# Side-chain replacements in a nanobody against an Acetobacter ribbon-helix-helix protein

Target, an Acetobacter ribbon-helix-helix domain-containing protein: MSAHLRKRSLILSGHDTSVALEPEFWRVLEDMARQHQQPLPVLVAQMDTERPPFQSLASFLRVQTVLWLQKQPAAHPTETSA

Starting nanobody, numbered sequentially rather than by an antibody scheme: QVQLVESGGGLVRTGGSLRLSCAASGSTLGVYVAKWYRQAPGLQREWIATIYYDGSTKYASSVEGRFTGSRENEETVYLYLNNLEPEDTAVYYCEVKVIVELRSYWGQGTQVTVSS

Predicted structure:
């Protein structure tokens, strides 16, 4: 496992699930969770219910963080966001 | 803000086909999951299809093999209804869930009536 990956354990659909993402993606997910006033595990669980069946959770989450950054108002993503 | 309009319903004979559409207007939704439901008189709303953001699909067993969902573009999703039976008579609804916003939008429904 890459030294840049950070694992977190989450309860998804009643099961322990380990997700490894680079810290840059974890930071964006934490920002998303704060904006929605939800705990990060709750945000991830809610997003996971909409994940295509054959996409890995890690890949899905990375994609959603990028798409969220692209929708952010006021600032260009390269100036203020990961 | 976001307005969803279902269309394409109508009266059709048993064995016939229809194409329903769900179109978003008013603002750009971005990346979303589209889901189709139906509700017959006196019954609870039933999920029948999901069209994921990558175009992959999932169906309820009651319609698998007869119904096909597809994404036309970022604003329009279709549901093809084939080999219709009187039991398919219902109001059909689409739901659009914008994943990163954790928000759902609903249309007003389109009536499908299948006659013998």
């Amino acid at each position: 496992m890459s030294a840049h990956l950070r694992k977190r354990s989450l309860i998804l659909s009643g099961h322990d699930t380990s997700v490894a993402l680079e810290p840059e993606f974890w930071r964006v997910l934490e920002d998303m969770a704060r904006q929605h006033q939800q705990p990060l595990p709750v945000l991830v669980a809610q997003m996971d219910t909409e994940r295509p069946p054959f996409q890995s959770l890690a890949s899905f989450l990375r994609v959603q963080t990028v798409l969220w950054l692209q929708k952010q108002p006021a600032a260009h993503p390269t100036e203020t966001s990961a | 803000q976001v307005q969803l309009v279902e269309s394409g319903g109508g009266l059709v004979r048993t064995g016939g086909s229809l194409r329903l559409s769900c179109a978003a207007s008013g603002s750009t939704l971005g990346v979303y999951v589209a889901k189709w439901y139906r509700q017959a008189p006196g019954l609870q709303r039933e999920w029948i299809a999901t069209i994921y953001y990558d175009g992959s699909t999932k169906y309820a067993s009651s319609v698998e093999g007869r119904f096909t969902g597809s994404r036309e573009n970022e604003e329009t999703v279709y549901l093809y209804l084939n080999n219709l039976e009187p039991e398919d008579t219902a109001v059909y609804y689409c739901e659009v869930k914008v994943i990163v916003e954790l928000r759902s939008y609903w249309g007003q429904g389109t009536q499908v009536t299948v006659s013998s």

The site spans target helices and the loop from Arg51 to Gln55. Initially, the nanobody's CDR2 lies against that loop and CDR3 against the helices, while Lys35 in CDR1 and Lys97 in CDR3 form salt bridges with target Glu50. Every structure and outcome here is computed, not measured.

## K35Y+Y53W

Problem: How does K35Y+Y53W compare with the starting design?

Solution: It comes out far behind in the prediction, with no reliable pose. Lys35 loses the charge that paired with target Glu50, and bulkier tryptophan displaces a tyrosine that hydrogen-bonded to target Gln55. Either could be responsible.

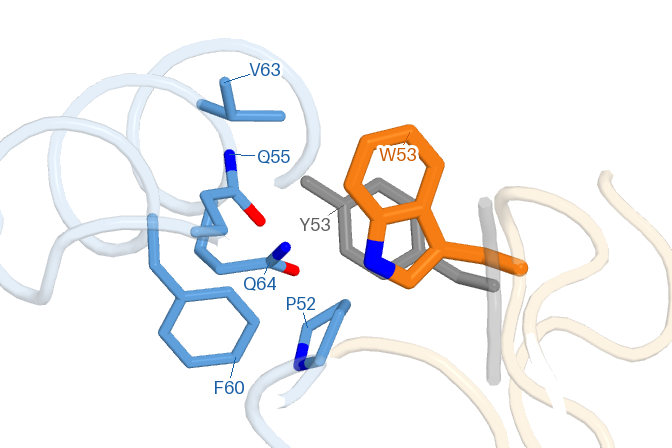
Y53W overlaid on the earlier pose near target Pro52, Gln55 and Phe60, with the old side chain gray, the new orange and target residues blue. These views use one predicted model apiece and draw its polar contacts as dashes; the discussion ignores those that don't recur across predictions.

## Y52Q+Y53I

Problem: What follows from Y52Q+Y53I in CDR2?

Solution: The modelled interface deteriorates sharply, leaving placement uncertain. Tyr52 lay along target Glu50 through Pro53, and Tyr53 against target Pro52, Phe60 and Val63. Aromatic rings stack well on prolines, which the replacements probably cannot imitate.

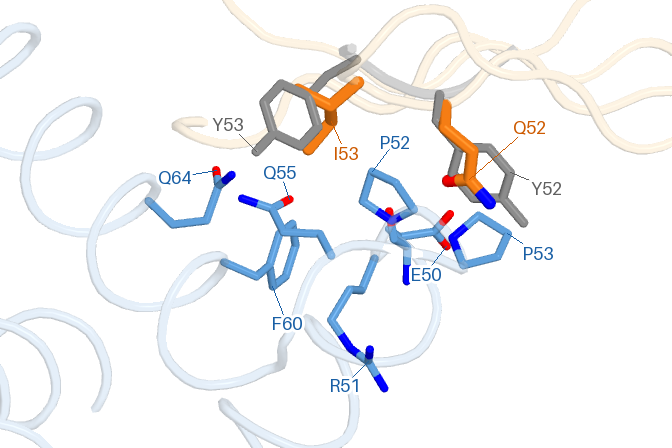
Y52Q+Y53I overlaid on the earlier pose near target Pro52, Pro53 and Phe60.

## V100Q+E101Y

Problem: How does V100Q+E101Y in CDR3 fare?

Solution: The prediction is about level, so the starting design stays. Gln100 still meets target Met32 and Trp68 and hydrogen-bonds to target Gln64. Tyr101 packs on target His36 and Trp68, which its predecessor scarcely or never reached. Ile99 leaves target Glu50, perhaps offsetting these gains.

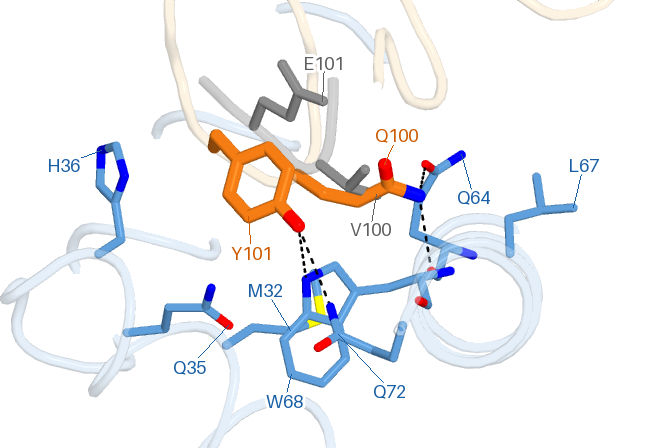
V100Q+E101Y beside target His36, Gln64 and Trp68.

## Y52G+E101D

Problem: What does Y52G+E101D do?

Solution: This variant falls far behind, without a dependable pose. Glycine removes the whole side chain that covered the target loop. Glu101 only grazed target His36, making position 52 the likelier cause.

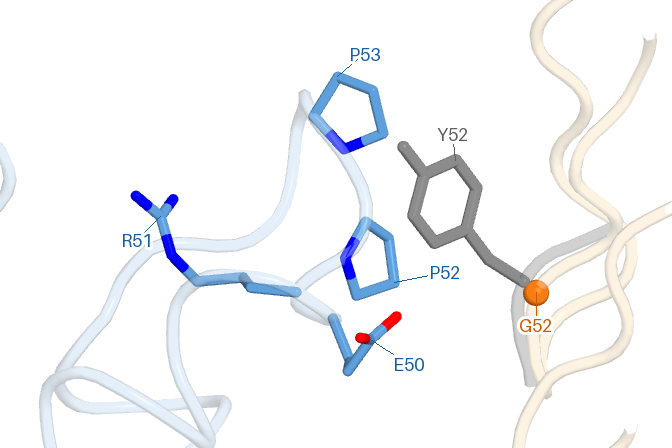
Y52G overlaid on the earlier pose beside target Glu50 through Pro53.

## Y52N

Problem: What happens with Y52N alone?

Solution: The modelled interface deteriorates severely, and no convincing pose emerges. Short, polar asparagine presumably cannot supply the broad surface Tyr52 lays against target Pro52 and Pro53.

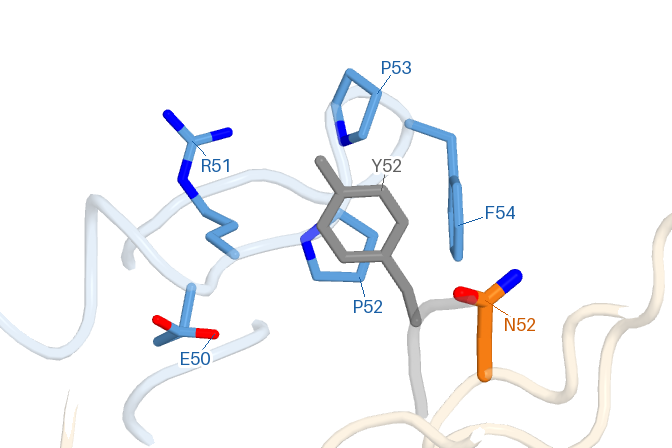
Y52N near target Arg51, Pro52 and Pro53.

## Y52F+S56D

Problem: Where does Y52F+S56D land?

Solution: Far behind in the prediction, with no trustworthy placement. Phenylalanine keeps the ring but lacks the hydroxyl, while aspartate adds charge where Ser56 brushed the target prolines. Either may hurt, so a ring at 52 is no guarantee.

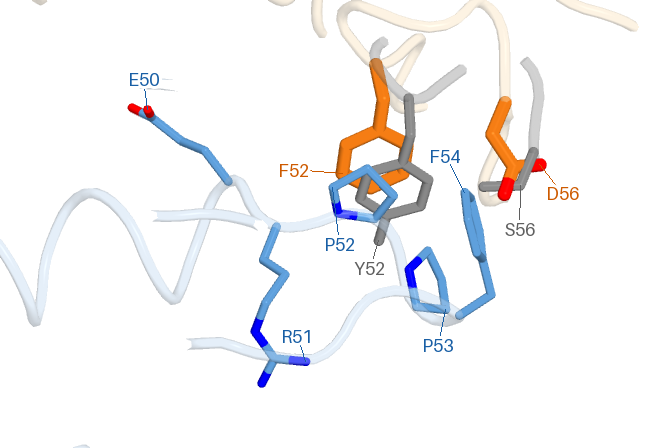
Y52F+S56D near target Pro52, Pro53 and Phe54.

## D54I+L102I

Problem: How does D54I+L102I compare?

Solution: It comes out behind in the prediction. Position 54 still touches target Pro52, but Ile102 trades target Leu43 for Gln38. Despite new contacts elsewhere, Val100 loses its backbone hydrogen bond to target His36 and Ile99 leaves target Glu50, suggesting that CDR3 sits less well.

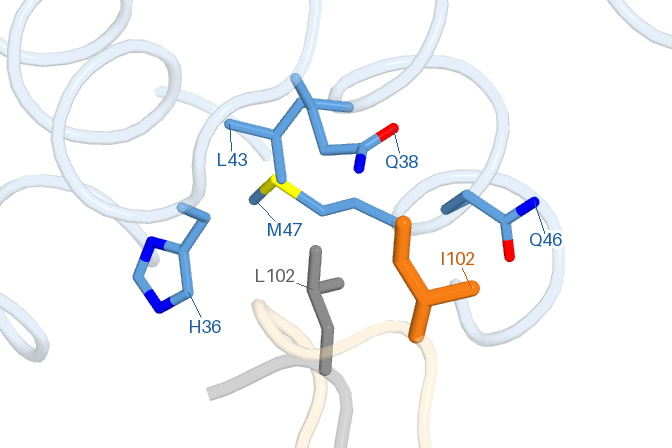
L102I among target Gln38, Leu43 and Gln46.

## Y52V+L102D

Problem: What results from Y52V+L102D?

Solution: The modelled interface deteriorates badly, with no credible pose. Valine offers the target loop less surface than tyrosine, and aspartate puts charge where Leu102 met hydrophobic target Leu43. Their effects cannot be separated.

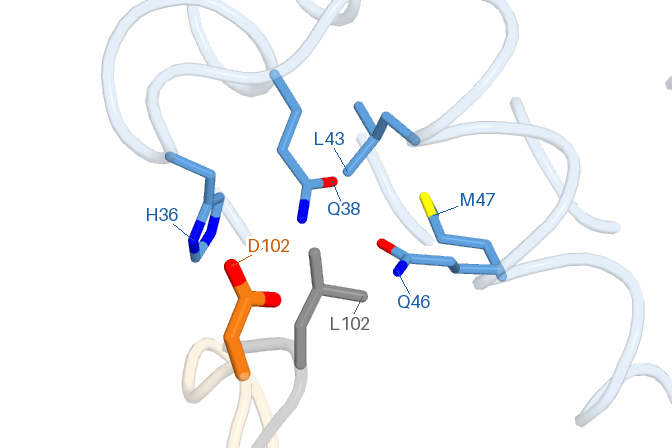
L102D overlaid on the earlier pose near target Leu43, Gln46 and Met47.

## T28S+V31L

Problem: How does T28S+V31L in CDR1 fare?

Solution: It comes out ahead in the prediction and becomes the running best. Thr28 had no lasting contact, whereas Ser28's backbone hydrogen-bonds to target Lys71. Leu31 keeps the contact with target Leu67, and its greater reach may suit that hydrophobic neighbour. Val100 also gains target Lys71, while Tyr53 leaves target Val63. Neither replacement can take sole credit.

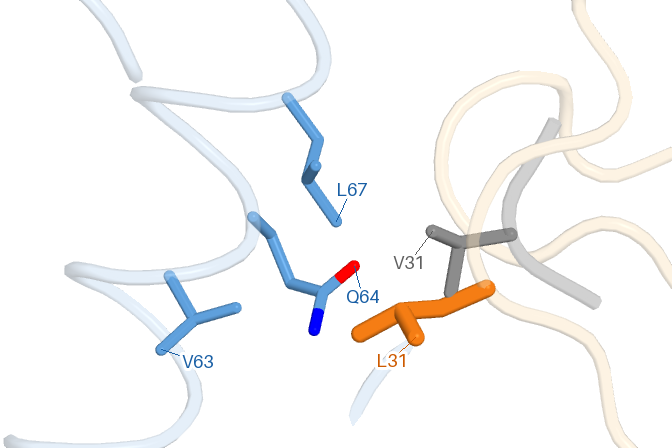
V31L beside target Val63, Gln64 and Leu67.

## S56T+V100I

Problem: What does S56T+V100I do to the running best?

Solution: The modelled interface improves, and both replacements carry forward. Thr56 packs against target Pro53, which serine only brushed. Ile100 exchanges target Met32 for Leu67, retaining its other partners. Each adds one carbon, plausibly tightening the fit.

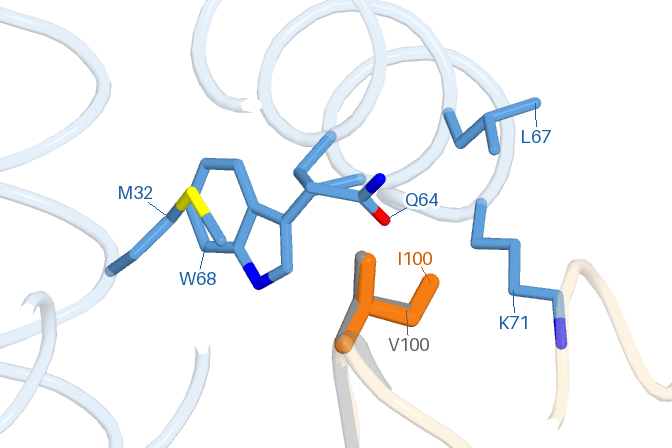
V100I among target Leu67, Trp68 and Lys71.

## I99L

Problem: What follows from I99L in CDR3?

Solution: The variant drops far behind in the prediction. Leu99 retains target Glu50, Phe60 and Gln64 but loses Met47, and neighbouring Ile100 leaves target Gln64. The isomers match in size, so branching apparently matters here.

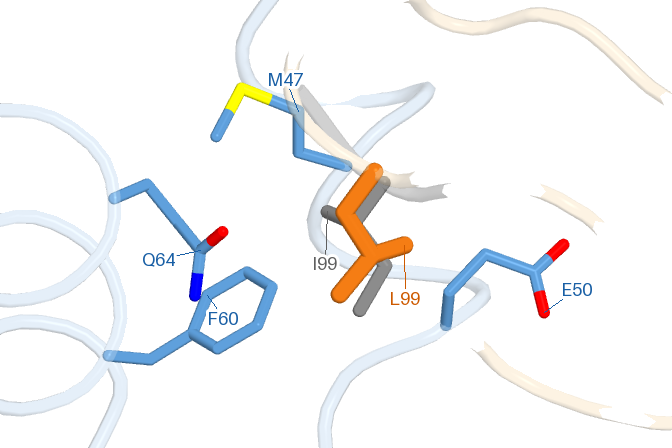
I99L among target Met47, Glu50, Phe60 and Gln64.

## V33I+K97G

Problem: How does V33I+K97G compare?

Solution: The modelled interface deteriorates greatly. Ile33 still touches target Glu50, but glycine cannot replace Lys97's salt bridge to it, and Lys35's bridge disappears too. Lost charge pairing is the likely cause, though crowding by isoleucine remains possible.

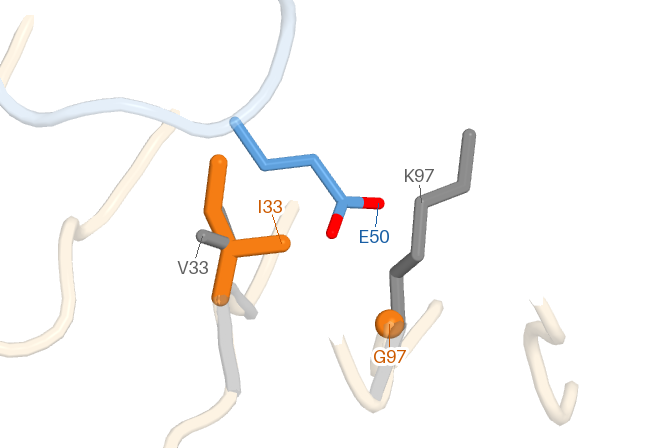
V33I+K97G around target Glu50.

## D54A+I100L

Problem: What happens with D54A+I100L?

Solution: It comes out far behind in the prediction. Ala54 keeps target Pro52 and Thr56 gains target Phe54, but Leu100 loses target Lys71 and Ile99 loses target Gln64. These modest shifts do not fully explain so large a drop.

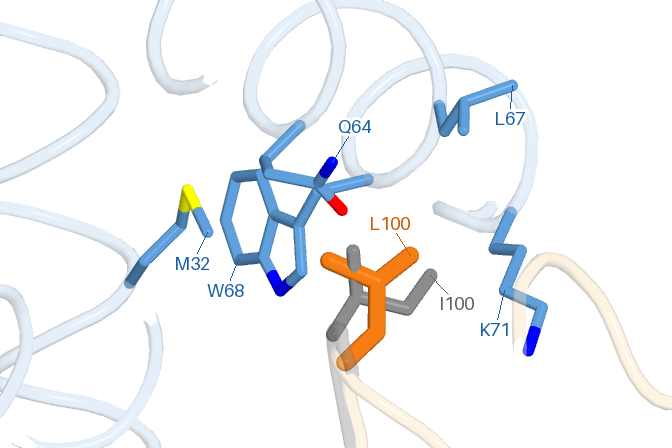
I100L near target Gln64, Leu67, Trp68 and Lys71.

## S28A

Problem: What does S28A in CDR1 do?

Solution: The prediction is essentially unchanged, and Ser28 stays. Alanine packs against target Lys71 in place of the backbone hydrogen bond, suggesting that the serine hydroxyl is dispensable.

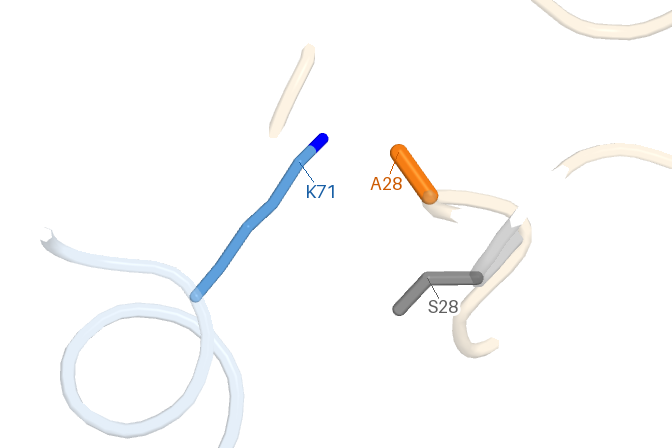
S28A beside target Lys71.

## Y53R

Problem: Where does Y53R in CDR2 land?

Solution: Far behind the running best in the prediction. Arginine touches target Leu67 but abandons tyrosine's packing on target Pro52 and Phe60 and its hydrogen bond to Gln55. Val33 also leaves target Glu50. A flexible, charged chain seems ill suited to this largely nonpolar recess.

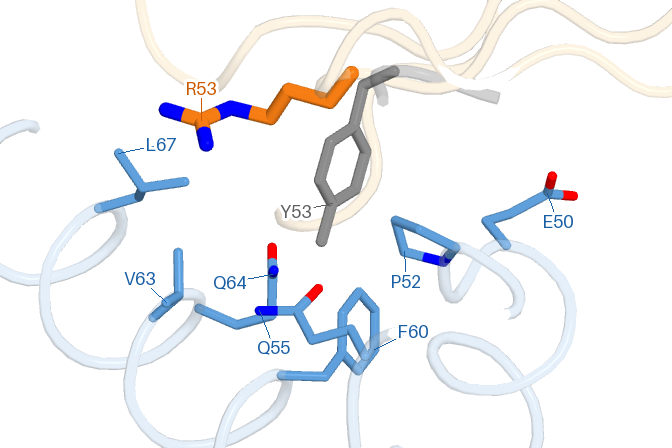
Y53R near target Pro52, Gln55, Phe60 and Leu67.

## V33A

Problem: How does V33A in CDR1 fare?

Solution: The modelled interface deteriorates steeply. Alanine hardly reaches target Glu50, and Lys97 loses its salt bridge there. Ser28's hydrogen bond to target Lys71 and Thr56's packing on target Pro53 also go. Valine's bulk may brace the surrounding interface.

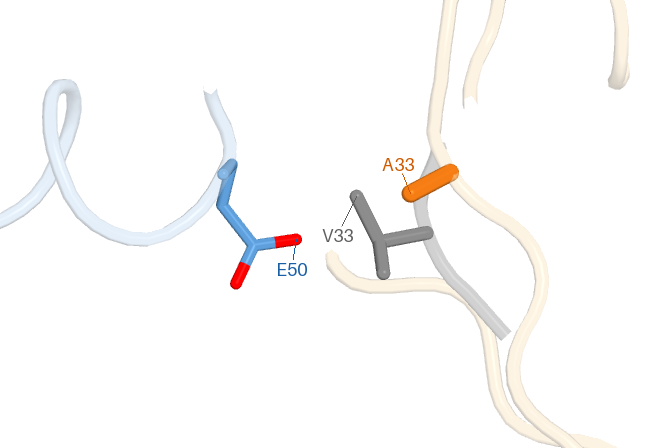
V33A beside target Glu50.

## Y32W

Problem: What results from Y32W in CDR1?

Solution: It comes out ahead in the prediction and is kept. Neither ring touches the target consistently, though Ser28 now also packs against target Lys71. Tryptophan may support CDR1's shape, but the contacts leave the gain largely unexplained.

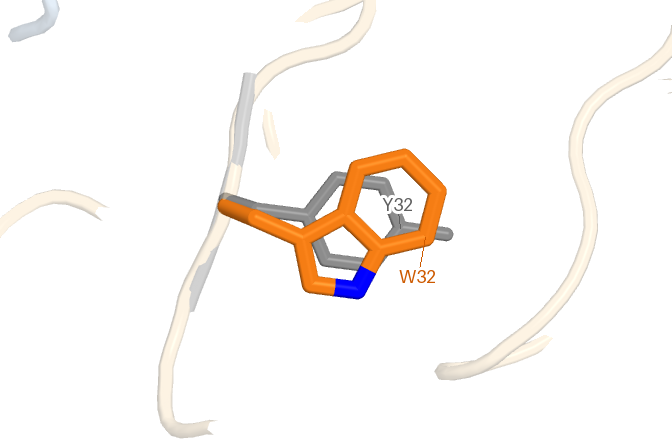
Y32W, with no target residue close enough to draw.

## The resulting design

The overall best carries T28S+V31L+Y32W+S56T+V100I and comes out far ahead of the start, with a confidently predicted interface.

Final nanobody: QVQLVESGGGLVRTGGSLRLSCAASGSSLGLWVAKWYRQAPGLQREWIATIYYDGTTKYASSVEGRFTGSRENEETVYLYLNNLEPEDTAVYYCEVKVIIELRSYWGQGTQVTVSS

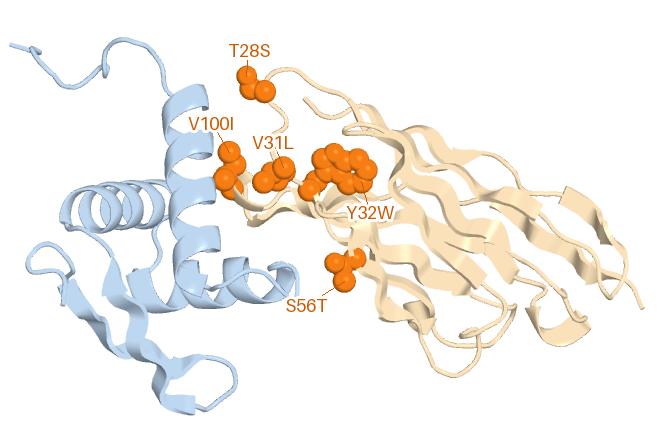
The final complex, with the target pale blue, the binder pale orange and changed side chains as orange spheres.

## What this target wants from a binder

The predictions favor surrounding target Glu50 with two positive charges, Lys35 and Lys97, and the compact bulk of Val33. They favor tyrosines at binder positions 52 and 53, covering the target's proline loop and Phe60, with Thr56 alongside.

Against the target helices, they favor hydrophobic side chains of particular shapes: Ile99 at target Met47 and Phe60, Ile100 at target Leu67 and Trp68, and Leu102 at target Leu43. In CDR1, the favored combination is a small residue at 28, leucine at 31 and tryptophan at 32.

The predictions argue against replacing either CDR2 tyrosine, shrinking Val33, removing the lysine charges or treating leucine and isoleucine as interchangeable.